# Reshaping an antibody Fv against a DUF4326 protein

A loop tryptophan, accompanied by several arginines, marks this site on a DUF4326 domain-containing protein from Pseudomonadota. Its indole ring offers a broad surface for packing, while the arginines offer positive charge and hydrogen-bond donors.

Target sequence: MTPQRIVLSRRAGFDLQALSHALNGLPAQSVARPGRWGNPFTIDDVVAELGVDGAKAQAEAVARYSRWVRGELVMERAPPALEEIRAALAGRNLACWCKAGTPCHADTLIALANA

Starting antibody Fv: VH: EVQLVESGGGLVQPGGSLRLSCAASGFTFSDYGMNWVRQAPGKGLEWVGEIESKNLGGTTHYAESVKGRFTISRDDSKNSLYLQMNSLKTEDTAVYYCARDTLSGYSGGGGDVGMDPWGQGTTVTVSS VL: DIVMTQTPLSLSVTPGQPASISCKSSQSLLFSDGDTFLNWVLQKPGQSPQRLIYEVSNRASGVPDRFSGSGSGTDFTLKISRVEAEDVGVYYCMQAGDGYTFGQGTKLEIK

Predicted structure:
Amino acid sequence: MTPQRIVLSRRAGFDLQALSHALNGLPAQSVARPGRWGNPFTIDDVVAELGVDGAKAQAEAVARYSRWVRGELVMERAPPALEEIRAALAGRNLACWCKAGTPCHADTLIALANA
Amino acid sequence: EVQLVESGGGLVQPGGSLRLSCAASGFTFSDYGMNWVRQAPGKGLEWVGEIESKNLGGTTHYAESVKGRFTISRDDSKNSLYLQMNSLKTEDTAVYYCARDTLSGYSGGGGDVGMDPWGQGTTVTVSS
Amino acid sequence: DIVMTQTPLSLSVTPGQPASISCKSSQSLLFSDGDTFLNWVLQKPGQSPQRLIYEVSNRASGVPDRFSGSGSGTDFTLKISRVEAEDVGVYYCMQAGDGYTFGQGTKLEIK
């Protein structure tokens, strides 16, 4: 079974764990802000810095996240260690608010946790 | 600077209609859901309804007290939110605020759910 | 509908003293992803509402650290460690997980 992304919804009737098990039998974990697995690189900050549209800003925010968790980009907050990512997230579907088919740091975490 | 400015309030008789507008600036309006919230004189805050961003389906949801009488719409090309109020009642008398939903499908995976910022409000008085 | 109940509804505090406001929901606010979408909103006299706290305990931008939120499930608390004159207004809790529902508000006054 291959861990996958799940898009969160706040509509009545949404049940993350039920949806995750129906998808592929795996449990789910949210990786959205403000939780510890959230992407600290916001789209609004990228738009303010670079003047790009939201779609390009989202791609850039995810690219910054990937560099940060690999130690290639430093900020005040240290990234989770690879061992922490594997221990907490391996074998789980990862849920976030990012629209289906758009870049998301959940893809980075799935790859790192299950390599 | 993110700003929301409501307009269109006024005095109207029971059974009448009124259309409120909310002009947005300082953010990518089309990425966010929007809310209407009202406050009757001397009373607390009451949610009226919401409209999602088109990216999330563009659907509307309403409080039971206004369902069937009020319609929320948006025009992303004008950065504007609207509230059409029909069959107005005296209990609809309130200050009406628009507020941005903090959740966005493009917010880098943010799970921040709430309302920020709020506009200054526009007053609707329904009286004979 | 989720009912949000605040206590007290009115609070008179000497400047420099602490204040505490309780908010209870009629059902758990724990969302299926583990989030709890509980907000606190302040409306100062003559002003529009402004966000203070989101996700139970996170301060919104510009909110002083004398404000803190806590709680889980159905029971939530806003604390002000030292009340200042500018803190007067009406404080609302708000659930944001299934539509939006506000508490009745707590009016804070300086004694």

Every structure and outcome described here comes from computation rather than measurement. The prefixes H: and L: mark the binder's heavy and light chains, and target residues carry no prefix. Numbering runs sequentially along each chain, without an antibody numbering scheme.

In the starting model, H:L103 and L:F37 lie against the tryptophan, W97. R10 forms salt bridges with H:E50 and H:D101, and R11 with H:E50 and H:E52. A glycine-rich stretch of CDR-H3 hydrogen-bonds to R33 through its backbone, while CDR-L1 covers F14, D15 and L16. This Fv is the first working design. Each variant is built from the current working design and compared with it.

## Variant 1: H:E52F/L:G97F

H:E52F/L:G97F ranks lower than the starting design and is set aside. H:E52 originally pairs with R11, and L:G97 only grazes R10. The variant cannot be placed reliably, so its contacts are unknown, but exchanging a carboxylate for phenylalanine removes a charge partner for R11, a plausible cost.

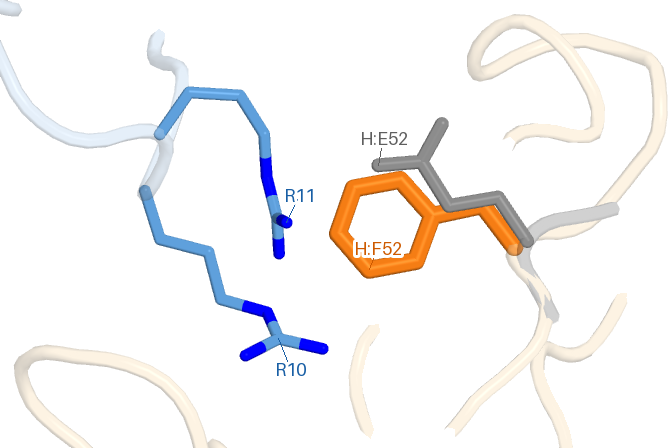
H:E52F is overlaid on the earlier pose near R10 and R11, with the old side chain gray, the new one orange and target residues blue. These views use one predicted model apiece and draw its polar contacts as dashes; the text counts only contacts that most of the models share.

## Variant 2: H:V113I/L:G97P

H:V113I/L:G97P scores far above the starting design and becomes the working design. Both original residues scarcely reach R10. Isoleucine, larger by one carbon, packs against R10 and W97, while proline rests on R10 and hydrogen-bonds to it through the backbone.

Neighboring L:D98 also gains a backbone hydrogen bond with R10, plus packing and a salt bridge with R11. Proline restricts backbone rotation and may hold CDR-L3 in a suitable shape, although the contributions of the two mutations cannot be separated.

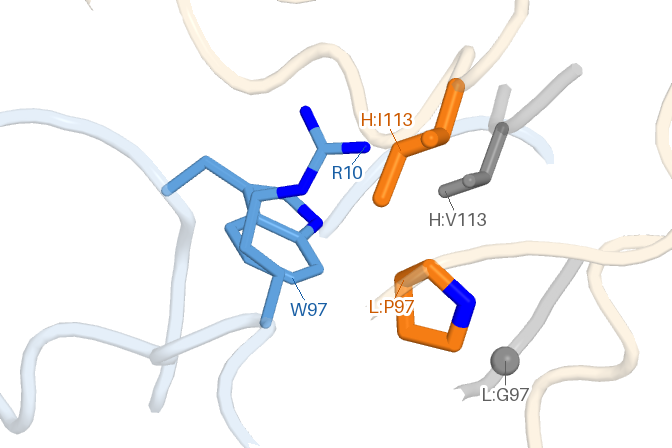
H:V113I and L:G97P are shown with R10 and W97.

## Variant 3: H:E52R/L:S32T

With H:E52R/L:S32T, the Fv ranks far lower, and neither mutation is kept. No dependable pose emerges. Arginine puts a positive charge where glutamate pairs with R11, which probably causes repulsion. L:S32 hydrogen-bonds to the backbone of F14 and L16 and lies against D15, a close fit that threonine's extra methyl group might disturb.

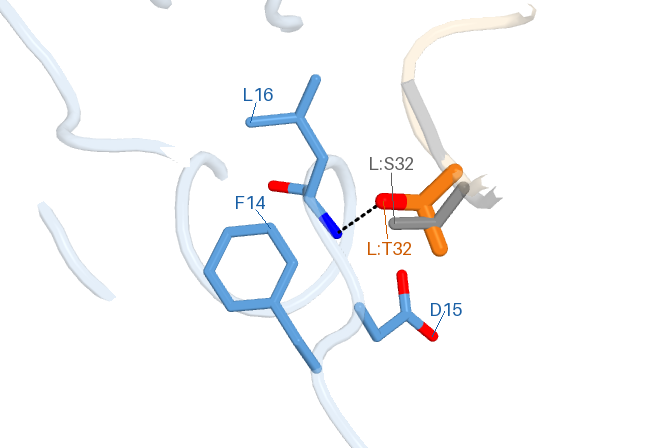
L:S32T appears beside F14, D15 and L16.

## Variant 4: L:F31W/L:S32Y

L:F31W/L:S32Y scores far below the working design and is dropped. Before mutation, L:F31 contacts F14 and W97, and L:S32 sits against the target backbone. Enlarging both may crowd CDR-L1 away from that surface, though the variant's placement is too uncertain to show this.

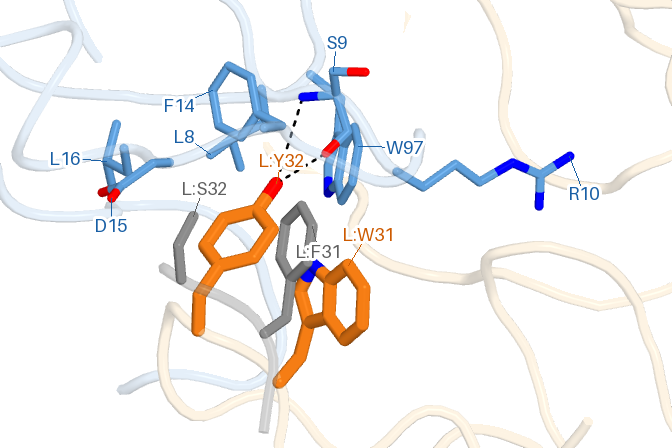
L:F31W and L:S32Y are drawn with target residues including F14, D15, L16 and W97.

## Variant 5: H:E52D/L:D98Y

The pair H:E52D/L:D98Y ranks far lower, leaving the working design unchanged. The shorter acid at H:52 forms its salt bridge with R10 instead of R11. Tyrosine at L:98 merely brushes R10, giving up aspartate's salt bridge to R11 and its hydrogen bonds with the R10 and A12 backbone. The L:P97 bond to R10 disappears too. Both mutations withdraw negative charge from R11, which likely contributes to the drop.

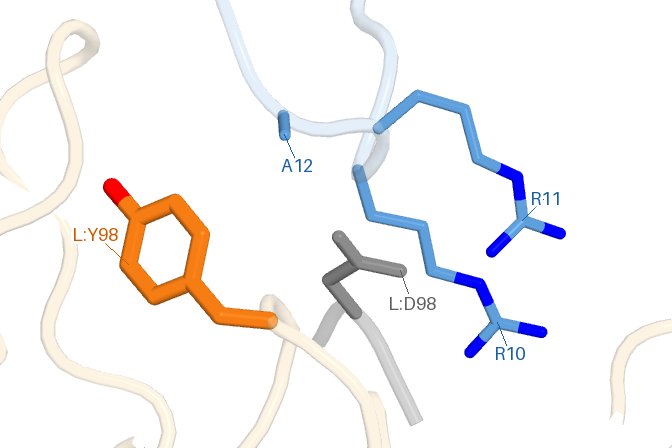
L:D98Y is shown near R10, R11 and A12.

## Variant 6: H:L103D/H:G111Y

H:L103D/H:G111Y is discarded after scoring far below the working design. Without a reliable pose, only the former contacts offer clues. Leucine supplies a nonpolar surface for W97 that charged aspartate would imitate poorly. H:G111 bonds backbone to backbone with R33, an approach that may leave no room for a tyrosine ring.

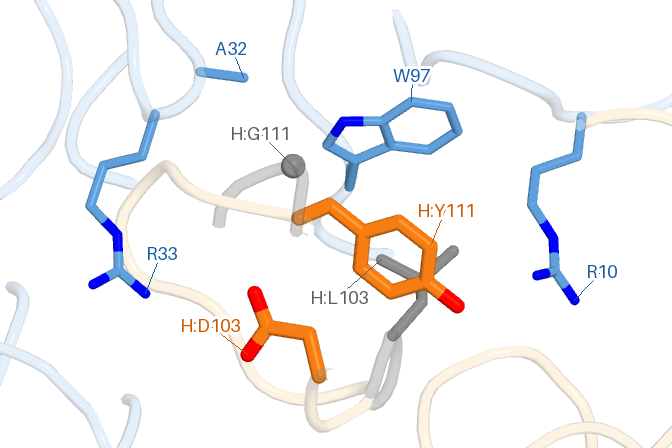
H:L103D and H:G111Y appear with R10, A32, R33 and W97.

## Variant 7: H:G109V/L:D33Y

Combining H:G109V with L:D33Y gives a variant that ranks far lower and is not retained. Valine packs against N39, I43 and A61, whereas glycine only skims A32, R33 and C96. Tyrosine trades aspartate's contact with S30 for L8, F14 and L16.

Meanwhile, H:S107 loses its backbone hydrogen bond to R33, and L:F31 loses its packing on F14 and W97. The larger side chains seem to make their contacts by displacing more useful ones nearby.

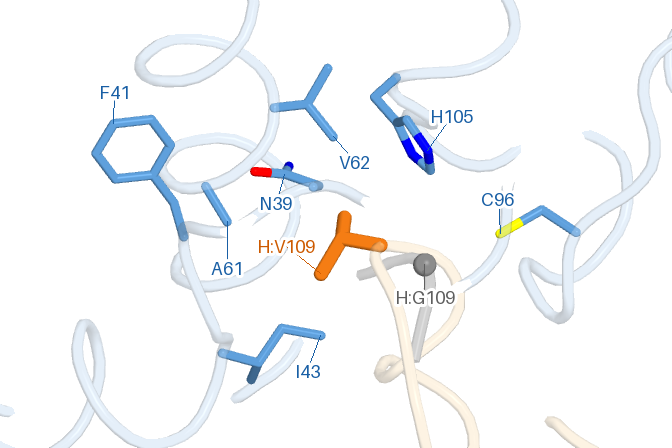
H:G109V is shown among target residues including N39, I43 and A61.

## Variant 8: L:F31W/L:D33L

L:F31W/L:D33L scores below the working design, which stays in place. Tryptophan keeps the W97 contact but loses F14, and leucine packs on L8 and L16 in place of S30. Although H:N55 gains contact with K99, L:S32 releases D15 and the L16 backbone, and L:D98 loses its backbone bond with R10. The added nonpolar packing apparently fails to repay these losses.

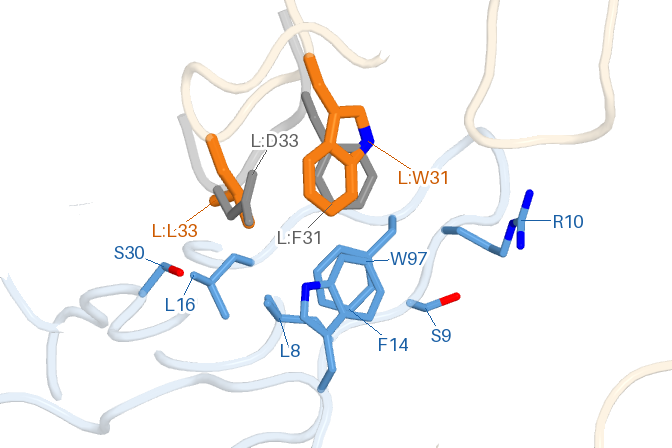
L:F31W and L:D33L are drawn with surroundings that include L8, F14, L16, S30 and W97.

## Variant 9: H:N55T/L:D98G

H:N55T/L:D98G ranks far lower and is left behind. Either residue at H:55 makes only marginal contact with K99. Glycine at L:98 preserves the backbone bond with R10 but loses the interactions with R11 and A12, and L:P97 no longer bonds to R10. New hydrogen bonds from H:G108 to N39 and L:D33 to S30 do not compensate. Together with variant 5, this suggests that the aspartate side chain itself matters.

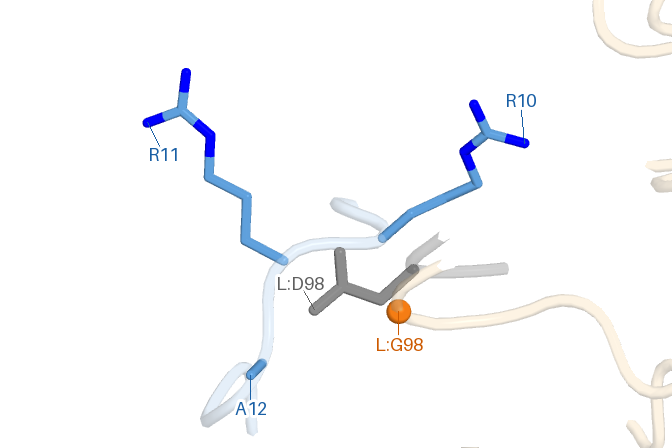
L:D98G appears alongside R10, R11 and A12.

## Variant 10: H:S107N/H:G108A

H:S107N/H:G108A scores above the working design, and both mutations are carried forward. Each position retains its backbone hydrogen bond to R33 and adds one to Q58. Asparagine also packs on W97 and bonds to the backbone of W97 and C98, while alanine rests against I43. These modest enlargements appear to match an amide to exposed backbone and a methyl group to a nonpolar patch, without sacrificing the hold on R33.

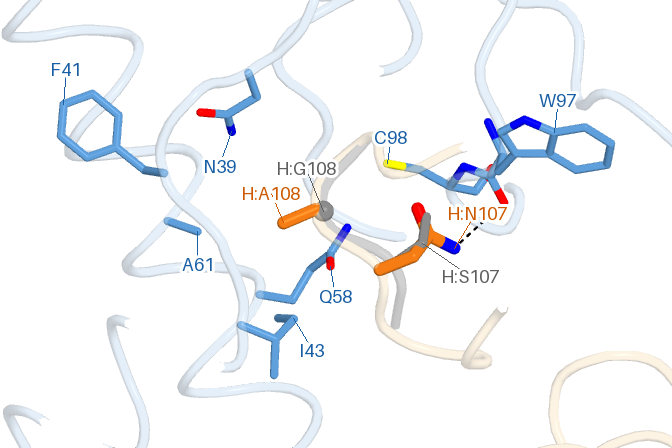
H:S107N and H:G108A are shown with target residues including I43, Q58, W97 and C98.

## Variant 11: H:A108V/H:I113V

Against the updated working design, H:A108V/H:I113V ranks far lower and is rejected. Valine at H:108 keeps the R33 bond and packs on N39 and Q58, but loses the I43 contact and the hydrogen bond to Q58. Adjacent H:N107 loses its bonds to Q58 and W97, suggesting that the branched side chain shifts the loop. Restoring valine at H:113 also removes the packing on R10 and W97.

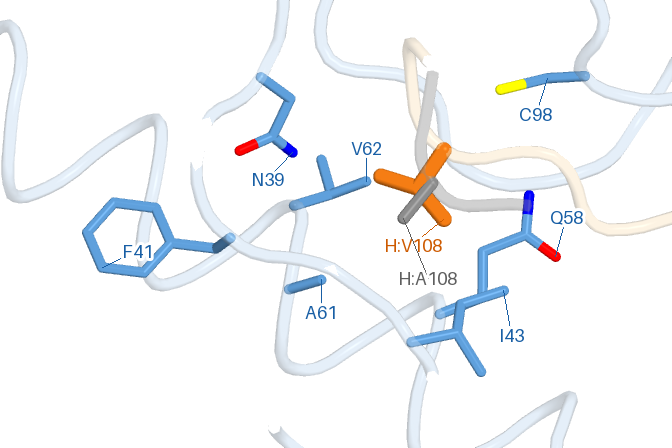
H:A108V is drawn near N39, I43, Q58 and neighboring target residues.

## Variant 12: H:Y106K/L:S32R

H:Y106K/L:S32R scores far below the working design and goes no further. H:Y106 normally lies on the helical residues G54, A55 and Q58, while L:S32 contacts D15 and the L16 backbone. The new complex has no trustworthy geometry, but long, positively charged side chains are probably poor substitutes for a flat ring and a small hydroxyl, especially against an arginine-rich site.

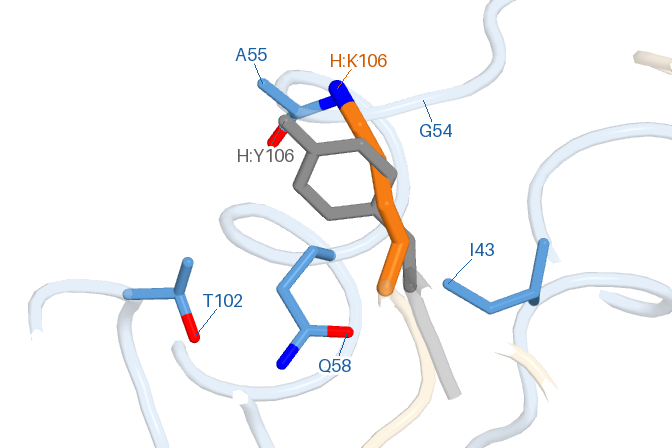
H:Y106K is overlaid on the earlier pose beside target residues including G54, A55 and Q58.

## Variant 13: H:L103K/H:Y106N

Carrying H:L103K/H:Y106N, the Fv ranks far lower, so the working design stands. Polar side chains replace both the leucine against W97 and the ring against G54, A55 and Q58. Loss of nonpolar packing is a reasonable explanation, although no well-defined pose is available to confirm it.

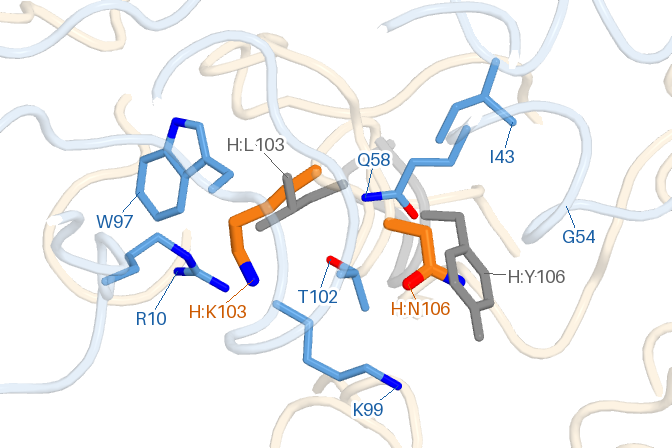
H:L103K and H:Y106N appear with target residues including G54, Q58 and W97.

## Variant 14: H:Y32S/L:E55A

H:Y32S/L:E55A ranks higher and becomes the working design. H:Y32 has only a glancing contact with D44, and serine makes no persistent target contact. Alanine at L:55 largely withdraws from P34, where glutamate packs. Elsewhere, L:S32 gains packing on F14 and L:D33 a hydrogen bond to S30. Trimming may let CDR-L1 settle more closely, but the contacts at the mutated positions do not explain the gain.

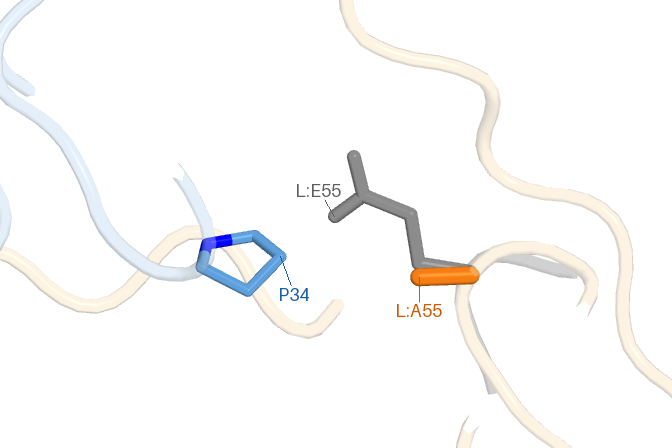
L:E55A is shown next to P34.

## Variant 15: H:Y106L/L:Y100H

H:Y106L/L:Y100H scores below the working design and is not adopted. Leucine still covers G54 and A55 but misses Q58, and histidine loses tyrosine's hydrogen bond to R10. H:N107 gains packing on C98 and L:F31 on S9, yet the backbone bonds from H:N107 to R33 and H:A108 to Q58 disappear. Both replacements may lack the reach of tyrosine.

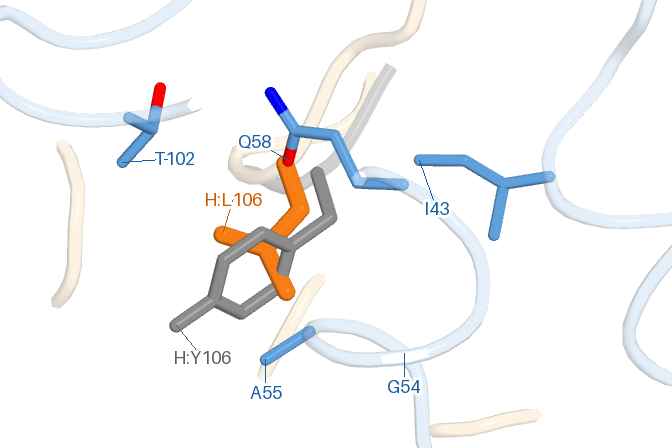
H:Y106L is drawn with I43, G54, A55, Q58 and T102.

## Variant 16: H:N107A/H:A108G

With H:N107A/H:A108G, the Fv ranks lower, and the working design is retained. Both positions still hydrogen-bond to R33 through the backbone, but their contacts with Q58, W97 and I43 vanish. This supports the reading of variant 10 that the amide and methyl group, taken together, add useful interactions.

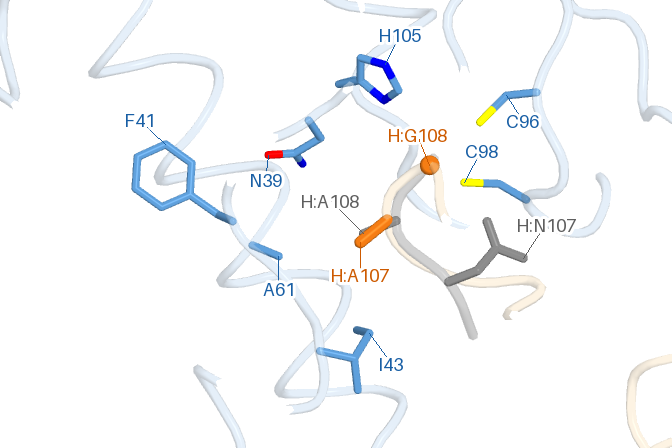
H:N107A and H:A108G are shown near target residues including N39, I43 and C98, with the old binder overlaid on the new pose.

## The resulting design

The best design is variant 14, which carries H:Y32S/H:S107N/H:G108A/H:V113I and L:E55A/L:G97P. It ranks far higher than the starting Fv, and its interface is predicted with confidence.

Final sequence: VH: EVQLVESGGGLVQPGGSLRLSCAASGFTFSDSGMNWVRQAPGKGLEWVGEIESKNLGGTTHYAESVKGRFTISRDDSKNSLYLQMNSLKTEDTAVYYCARDTLSGYNAGGGDIGMDPWGQGTTVTVSS VL: DIVMTQTPLSLSVTPGQPASISCKSSQSLLFSDGDTFLNWVLQKPGQSPQRLIYAVSNRASGVPDRFSGSGSGTDFTLKISRVEAEDVGVYYCMQAPDGYTFGQGTKLEIK

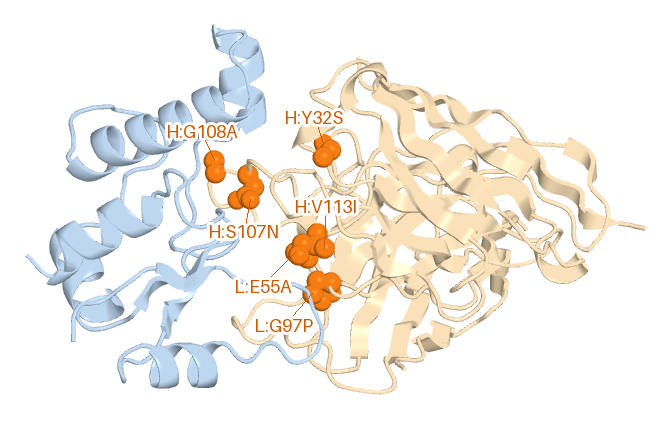
The whole final complex shows the target in pale blue and the binder in pale orange, with side chains that differ from the start as orange spheres.

## What the target asks of a binder

The predictions favor acidic side chains around R10 and R11. H:E52 and L:D98 pair with R11, and every variant replacing either ranks lower. H:E50 and H:D101 supply further salt bridges, though neither is tested by mutation. Proline at L:97 and tyrosine at L:100 add hydrogen bonds to R10, through backbone and side chain respectively.

Around W97, the models favor nonpolar packing from H:L103, H:I113, L:F31 and L:F37, with the ring of H:Y106 on the nearby helix. Asparagine at H:107, alanine at H:108 and glycines at H:109 and H:111 suit the close backbone approach to R33. CDR-L1 fares best with small polar residues at L:32 and L:33, while short side chains suffice at H:32 and L:55.

Because the mutations come in pairs, these individual preferences remain inferences. For predicted binding, the changes to avoid are removing acids from R11, placing charge against W97, and adding bulk that buys new packing at the expense of established backbone hydrogen bonds.